Target, a winged helix-turn-helix transcriptional regulator from Myxococcia: MPIKCDPPETDRGRIKRWKKTMKFTPDLDERAALLDVVAQSTRLRLFYLLDQLGEVCVCDLAEILGVTQSAVSQQLAKFKAYGLVAARRDNQTLFYRLSDGADVKLLRRVALAGLETQP

Starting nanobody, numbered sequentially along its chain: QVQLVESGGGLVQAGDSLTLSCAASGRTDDVNVMGWFRQHPGKEREFVASIRTKIGTTYYADSVKGRFTISRDDVKNMVYLQMNSLKPEDTAVYYCAAKVGFLGSGYPERYEYWGQGTQVTVSS

A model of the two together, with the target as the first chain:
């Protein structure tokens, strides 16, 4: 016999009231977009390295990740567009760090909690 | 520091259109969200609309959705609020605001920079 969605009548009334009062606010869309930035393996590894290393140059990030500096720079530009990193220039070298604030604090807890740190 | 200056407020009749402008100056590179809030007499500021300055994504309060449009001119560091089909309920002081963080664009306490406000009055 096929499974059907055939709930009791009292449950339908509750669901209709929930649908009428429940609003998916912009806050959820904002959170989804921010989480999506770190949901890709390459960007999650970059986020992790910035969390562990603090302020670090593009060349060191590229060396650790085994990719080109151009590839790292593109991912950092995305982080910067979402307010997740700050850059500091020292002569010809550009250093990045995670931004201070609630957004980065949230992402650390959601994406990195429970991971072991490098000694 | 970021400075924000609103303009374009005034007295209009119900059904009219009005465009508010917000000029941003100073260290605007760190700003990732700009928004419009409004304050009715005796009420707290309420969210109207926001725009992500780097990626262009917009959000609107339900009460203005379909009537108001937020937009940005990246070259001029200007943010606009196009208000169509204005109602007496839209009467308020409108504030431009800017923030660094990405989340929470609907909460006034999350914004670091504010303009002084511009009055919009919609008569019936």
């Amino acid at each position: 016999m096929p499974i059907k969605c055939d709930p009791p009548e009292t449950d339908r009334g509750r669901i209709k009231r929930w649908k009428k009062t429940m609003k998916f606010t912009p806050d959820l869309d904002e959170r989804a977009a921010l989480l999506d930035v770190v949901a890709q393996s390459t960007r999650l590894r970059l986020f992790y390295l910035l969390d562990q290393l603090g302020e670090v140059c593009v060349c060191d990030l590229a060396e650790i990740l085994g990719v080109t500096q151009s590839a790292v720079s593109q991912q950092l530009a995305k982080f910067k567009a979402y307010g997740l990193v700050a850059a500091r220039r020292d002569n010809q070298t550009l250093f990045y760090r995670l931004s201070d604030g609630a957004d980065v604090k949230l992402l650390r807890r959601v994406a990195l909690a429970g991971l072991e740190t490098q000694p | 520091q970021v400075q924000l200056v609103e303009s374009g407020g005034g007295l209009v009749q119900a059904g009219d259109s009005l465009t508010l402008s917000c000029a941003a100056s100073g260290r605007t590179d760190d700003v990732n969200v700009m928004g419009w809030f409004r304050q009715h007499p005796g009420k707290e500021r309420e969210f109207v609309a926001s725009i992500r300055t780097k990626i262009g994504t917009t959000y609107y309060a339900d009460s203005v959705k379909g009537r108001f449009t937020i937009s940005r001119d990246d070259v001029k560091n200007m943010v606009y609020l196009q208000m169509n089909s204005l109602k007496p309920e839209d009467t308020a002081v409108y504030y431009c605001a800017a923030k660094v963080g990405f989340l929470g664009s609907g909460y006034p306490e999350r914004y670091e920079y504010w303009g002084q406000g511009t009055q919009v009055t919609v008569s019936s």

All structures and binding outcomes here are computed predictions, not laboratory measurements.

## Step 1: positions 32, 101 and 103

The binder's mutations are Asn32 to Glu, Gly101 to Lys and Leu103 to Asp. Asn32 and Gly101 only graze the target, while Leu103, in CDR3, rests against target Glu30, Arg31, Leu34 and Asp103. This variant is predicted to bind far less tightly than the starting design, with no reliable pose. An acid between target Glu30 and Asp103 is a plausible cause, though the other mutations may contribute.

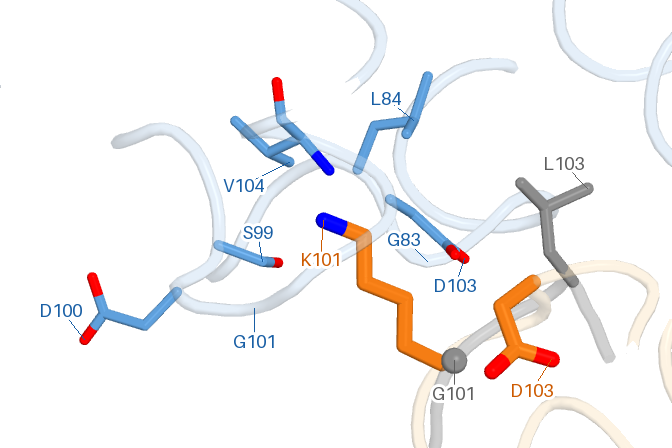
Leu103 to Asp and Gly101 to Lys, overlaid on the earlier pose near target Gly83 and Asp103, with old side chains gray, new ones orange and target residues blue. Dashes in these pictures mark polar contacts in a single prediction; some don't hold up in repeat predictions, and the text doesn't count them.

## Step 2: positions 54, 55 and 57

In the binder's CDR2, Lys54 goes to Tyr, Ile55 to Leu and Thr57 to Asn. Lys54 touches target Ala81, Ile55 touches target Tyr82, and Thr57 has no lasting contact. The set appears to boost predicted binding and is carried forward.

Tyr54 lies against target Lys80 and Ala81, Leu55 keeps the Tyr82 contact, and Asn57 stays free. In CDR1, Asp29 and Asn32 gain hydrogen bonds to target Lys80 and Ala81 respectively, and Asp30 forms a salt bridge with that lysine. Binder Ser105 loses its backbone bond to target Glu30. Replacing a positive charge with a ring may let the binder settle beside Lys80.

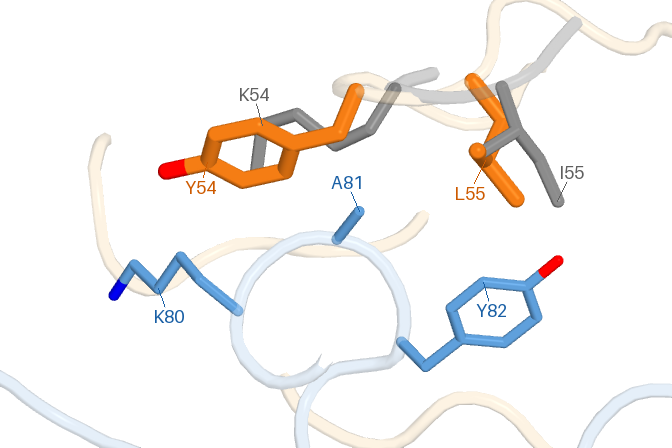
Lys54 to Tyr and Ile55 to Leu, with target Lys80, Ala81 and Tyr82.

## Step 3: positions 53, 102 and 106

Binder Thr53 goes to Val, Phe102 to Tyr and Gly106 to Trp. Only Phe102 has steady contacts, with target Glu30, Ala33, Leu34, Tyr82 and Asp103. The variant is modelled as a stronger binder and becomes the best design so far.

Tyr102 keeps those contacts and Val53 makes none. Trp106 covers target Pro26, Asp27 and Glu30 and hydrogen-bonds to Asp27. That added surface is the likeliest reason, although it is not tested alone.

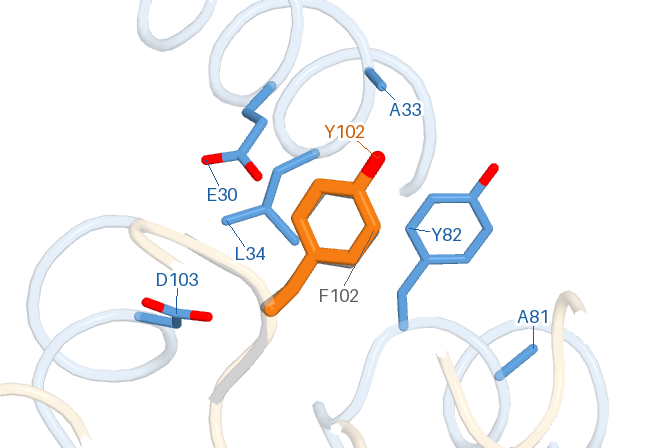
Phe102 to Tyr, with target Glu30, Ala33, Leu34 and Tyr82.

## Step 4: positions 29, 103 and 104

The binder takes Asp29 to Asn, Leu103 to Phe and Gly104 to Lys. The old residues make backbone hydrogen bonds to target Lys80, Asp103 and Glu30 respectively. With these mutations in place, predicted binding is far weaker than for the best design so far, and the pose is uncertain. This closely fitted stretch of CDR3 may have no room for larger side chains.

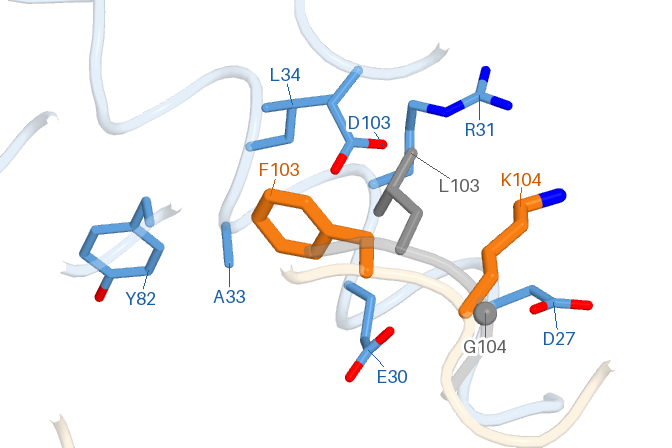
Leu103 to Phe and Gly104 to Lys, with target Glu30, Arg31, Leu34 and Asp103.

## Step 5: positions 29, 102 and 103

Binder Asp29 goes to Arg, Tyr102 to Leu and Leu103 to Ala. Asp29 bonds to target Lys80, and the other two both contact target Glu30 and Leu34. This variant is expected to bind much less tightly than the best design so far. It cannot be placed with confidence. The smaller side chains probably leave gaps, and the arginine may repel Lys80.

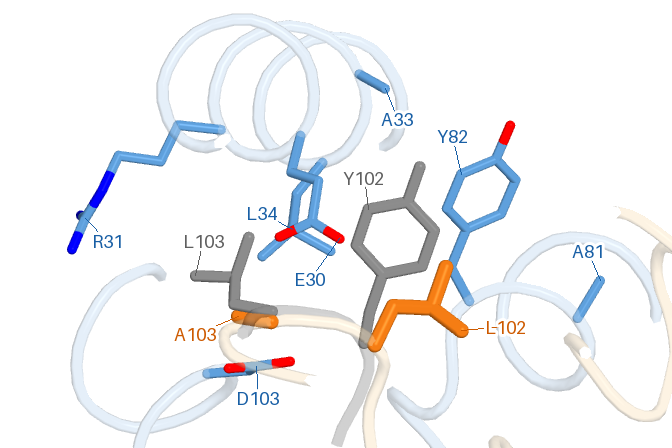
Tyr102 to Leu and Leu103 to Ala, overlaid on the earlier pose with target Glu30, Leu34 and Tyr82.

## Step 6: positions 52, 54 and 106

Binder Arg52 goes to Tyr, Tyr54 to Lys and Trp106 to Gly. Arg52 forms a salt bridge with target Glu30, Tyr54 meets target Lys80 and Ala81, and Trp106 covers the area around target Asp27. The combination appears to compromise predicted binding severely, leaving no dependable pose. Removing a charge pair and two aromatic contacts at once probably explains it.

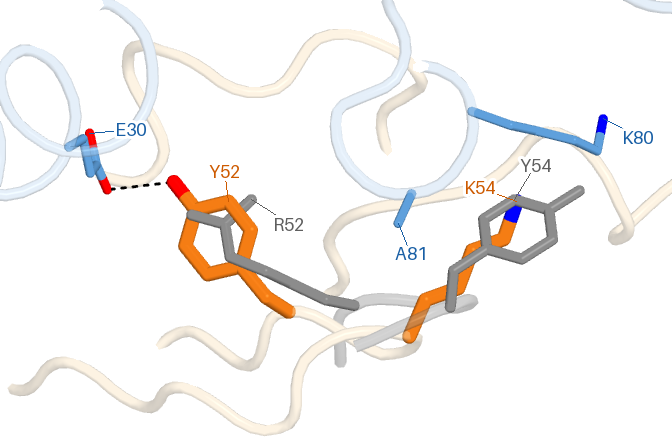
Tyr54 to Lys and Arg52 to Tyr, with target Glu30, Lys80 and Ala81.

## Step 7: positions 52 and 54

Arg52 to His and Tyr54 to Arg alter binder residues that meet target Glu30 and Lys80 respectively. The result is a weaker predicted binder than the best design so far.

His52 has no steady contact, and Arg54 still touches target Ala81 but brings its positive charge close to Lys80. Binder Asn32 loses its hydrogen bond, and binder Arg110 its salt bridge to target Asp103. These costs seem to outweigh a new bridge from binder Asp62 to target Lys23.

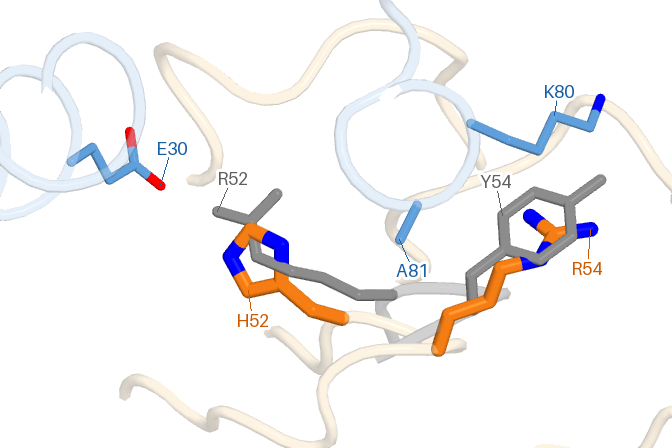
Tyr54 to Arg and Arg52 to His, with target Glu30, Lys80 and Ala81.

## Step 8: positions 54, 102 and 103

Binder Tyr54 goes to Met, Tyr102 to Met and Leu103 to Lys. The first lies on target Lys80 and Ala81, the others on the target helix bearing Leu34. With these in place, computed binding is much weaker than for the best design so far, and no clear pose emerges. Flexible chains may replace the rings poorly, and lysine probably suits neither target Leu34 nor the positive Arg31.

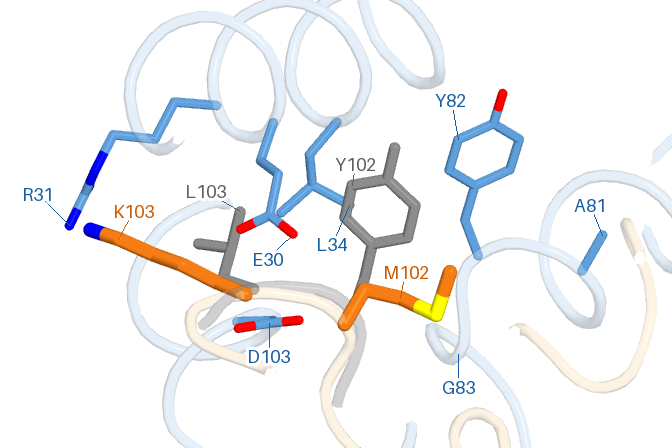
Leu103 to Lys and Tyr102 to Met, overlaid on the earlier pose with target Glu30, Arg31 and Leu34.

## Step 9: positions 55, 101 and 107

The binder takes Leu55 to Phe, Gly101 to Asp and Tyr107 to Met. Leu55 contacts target Ala81 and Tyr82, Gly101 skims target Asp103, and Tyr107 leans on and hydrogen-bonds to target Asp27. This variant is predicted to bind far less tightly than the best design so far.

Phe55 keeps the same partners, but Met107 loses hold of Asp27. Asp101 bonds to the backbone of target Ala102 while sitting close to the negative Asp103. That repulsion and the missing tyrosine are both likely causes.

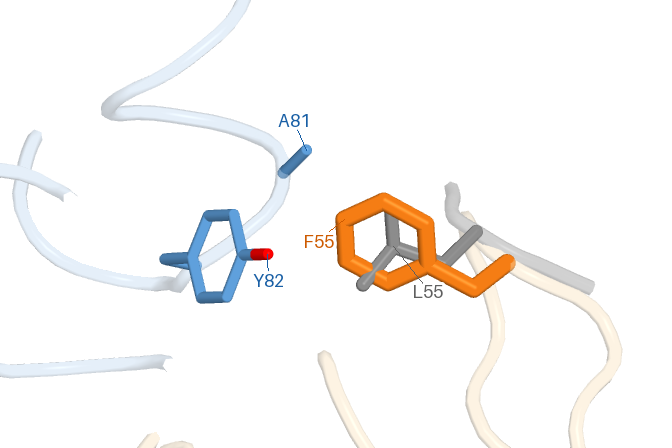
Leu55 to Phe, with target Ala81 and Tyr82.

## Step 10: positions 57, 102 and 106

Binder Asn57 goes to Thr, Tyr102 to Phe and Trp106 to Arg. Asn57 is free, Tyr102 lies against target Leu34 and Tyr82 among others, and Trp106 covers target Pro26, Asp27 and Glu30. The set appears neutral in the prediction and is not kept.

Thr57 stays free and Phe102 matches the tyrosine's contacts, suggesting the hydroxyl is dispensable. Salt bridges from Arg106 to target Asp27 and from binder Asp62 to target Lys23 may offset the lost packing.

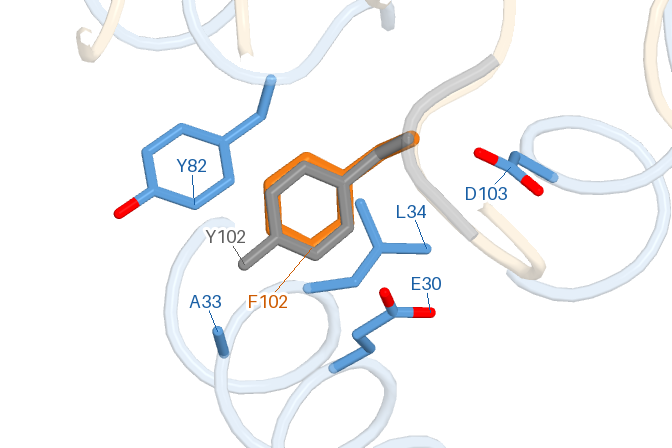
Tyr102 to Phe, with target Glu30, Ala33, Leu34 and Tyr82.

## Step 11: positions 54 and 102

Tyr54 to Arg and Tyr102 to Leu replace the binder's rings beside target Lys80 and Leu34 respectively. The variant is modelled as a far weaker binder than the best design so far, without a trustworthy pose. Arg54 accompanies a smaller loss in step 7, which suggests that position 102 needs its ring, though the comparison is indirect.

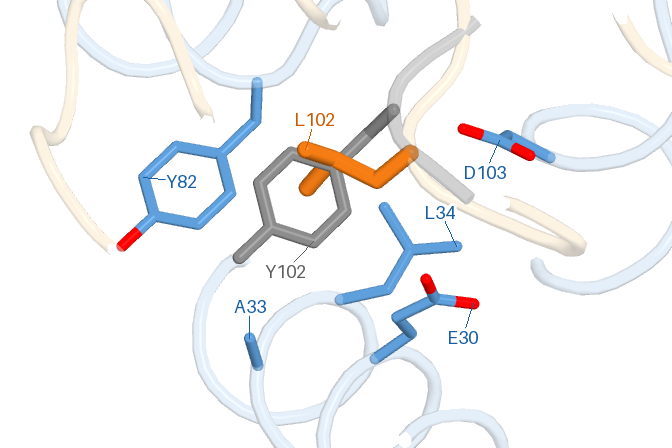
Tyr102 to Leu, with target Glu30, Ala33, Leu34 and Tyr82.

## Step 12: position 105

The mutation is Ser105 to Leu, at a CDR3 residue that only brushes target Glu30. With it in place, predicted binding is stronger, and this becomes the best design so far. Leu105 restores the backbone hydrogen bond to Glu30 lost in step 2. Since it adds no packing on the target, it may work by favoring a suitable loop shape.

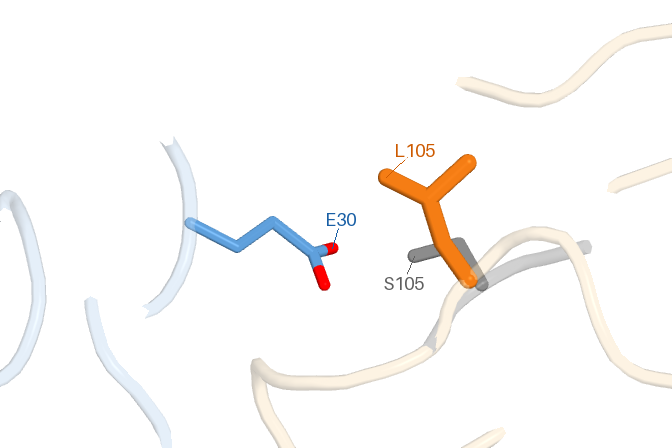
Ser105 to Leu, with target Glu30.

## Step 13: positions 33 and 100

Binder Val33 goes to Ala in CDR1, and Val100 to Glu in CDR3. Val33 has no lasting contact, and Val100 just reaches target Gly83. This variant is predicted to bind more tightly than the best design so far and is carried forward. Neither residue gains a partner, and binder Trp106 loses its packing against target Asp27, so the contacts do not explain the gain.

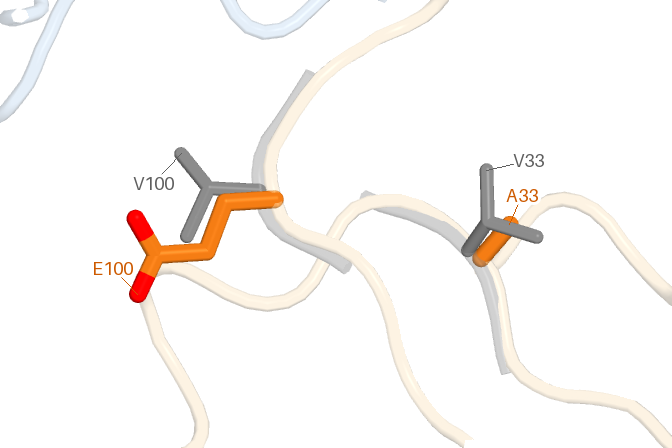
Val100 to Glu and Val33 to Ala, with no target residue near enough to draw.

## Step 14: position 105

Binder Leu105, whose backbone bonds to target Glu30, goes to Phe. The mutation appears to compromise predicted binding and is dropped. The bond persists, so the contacts offer no explanation, though a bulky ring may fit the loop less well.

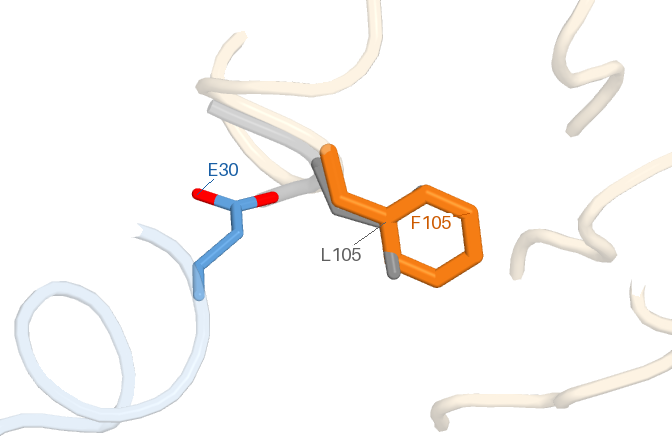
Leu105 to Phe, with target Glu30.

## Step 15: position 29

Binder Asp29, hydrogen-bonded through its backbone to target Lys80, goes to Gly. The variant is computed to be about as effective a binder as the best design so far and is not adopted. Gly29 makes the same bond, so the acidic side chain probably adds little.

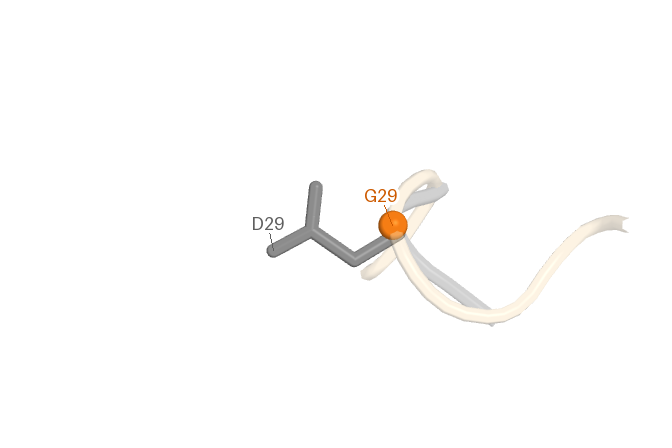
Asp29 to Gly, with no target residue near enough to draw.

## Step 16: positions 30 and 105

Binder Asp30 goes to Leu and Leu105 to Ile. Asp30 forms a salt bridge with target Lys80, and Leu105 a backbone bond with target Glu30. With both mutations in place, predicted binding is about the same, and the best design so far stands.

Leu30 only grazes target Lys80 and Ala86, Ile105 keeps the bond, and binder Trp106 regains its packing against target Asp27. The bridge is either minor or compensated for.

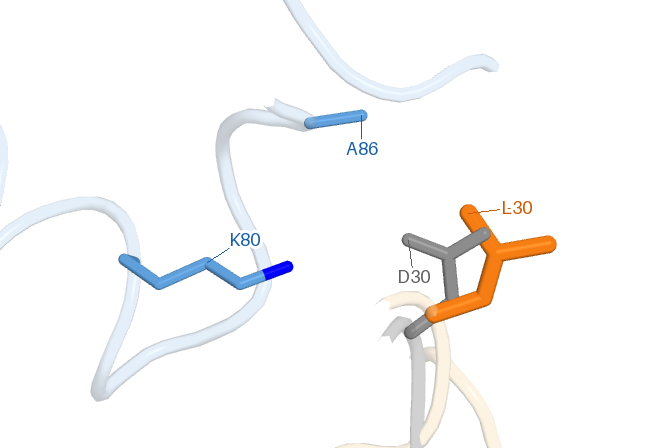
Asp30 to Leu, with target Lys80 and Ala86.

## The resulting design

The best design overall comes from step 13 and carries the mutations of steps 2, 3, 12 and 13. It is predicted to bind far better than the starting design, with a confidently modelled interface.

Final sequence: QVQLVESGGGLVQAGDSLTLSCAASGRTDDVNAMGWFRQHPGKEREFVASIRVYLGNTYYADSVKGRFTISRDDVKNMVYLQMNSLKPEDTAVYYCAAKEGYLGLWYPERYEYWGQGTQVTVSS

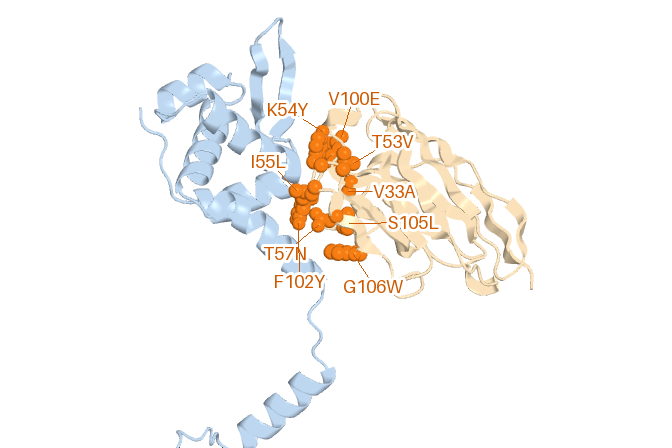
The final complex, with the target pale blue, the binder pale orange and side chains that differ from the start as orange spheres.

## What this target wants

The predictions favor a CDR3 lying along the target helix from Pro26 to Leu34, with Tyr or Phe at 102, Leu at 103 and Gly at 104. Every variant replacing binder Leu103 fares far worse, though none changes it alone. At binder position 105, Leu is preferred to Ser or Phe, and Ile seems acceptable.

The target's acids favor complementary partners: binder Arg52 for Glu30, binder Arg110 for Asp103, and binder Tyr107, with Trp or Arg at 106, around Asp27. On the target's Lys80 to Tyr82 patch, the predictions favor Tyr at binder position 54 and Leu at 55, supported by CDR1 hydrogen bonds. Binder positions 29 and 30 appear tolerant.

Judging from combined mutations, the things to avoid are positive charge beside target Lys80, negative charge beside target Asp103, loss of the ring at binder position 102 or 107, and changes of size or charge at binder positions 103 and 104.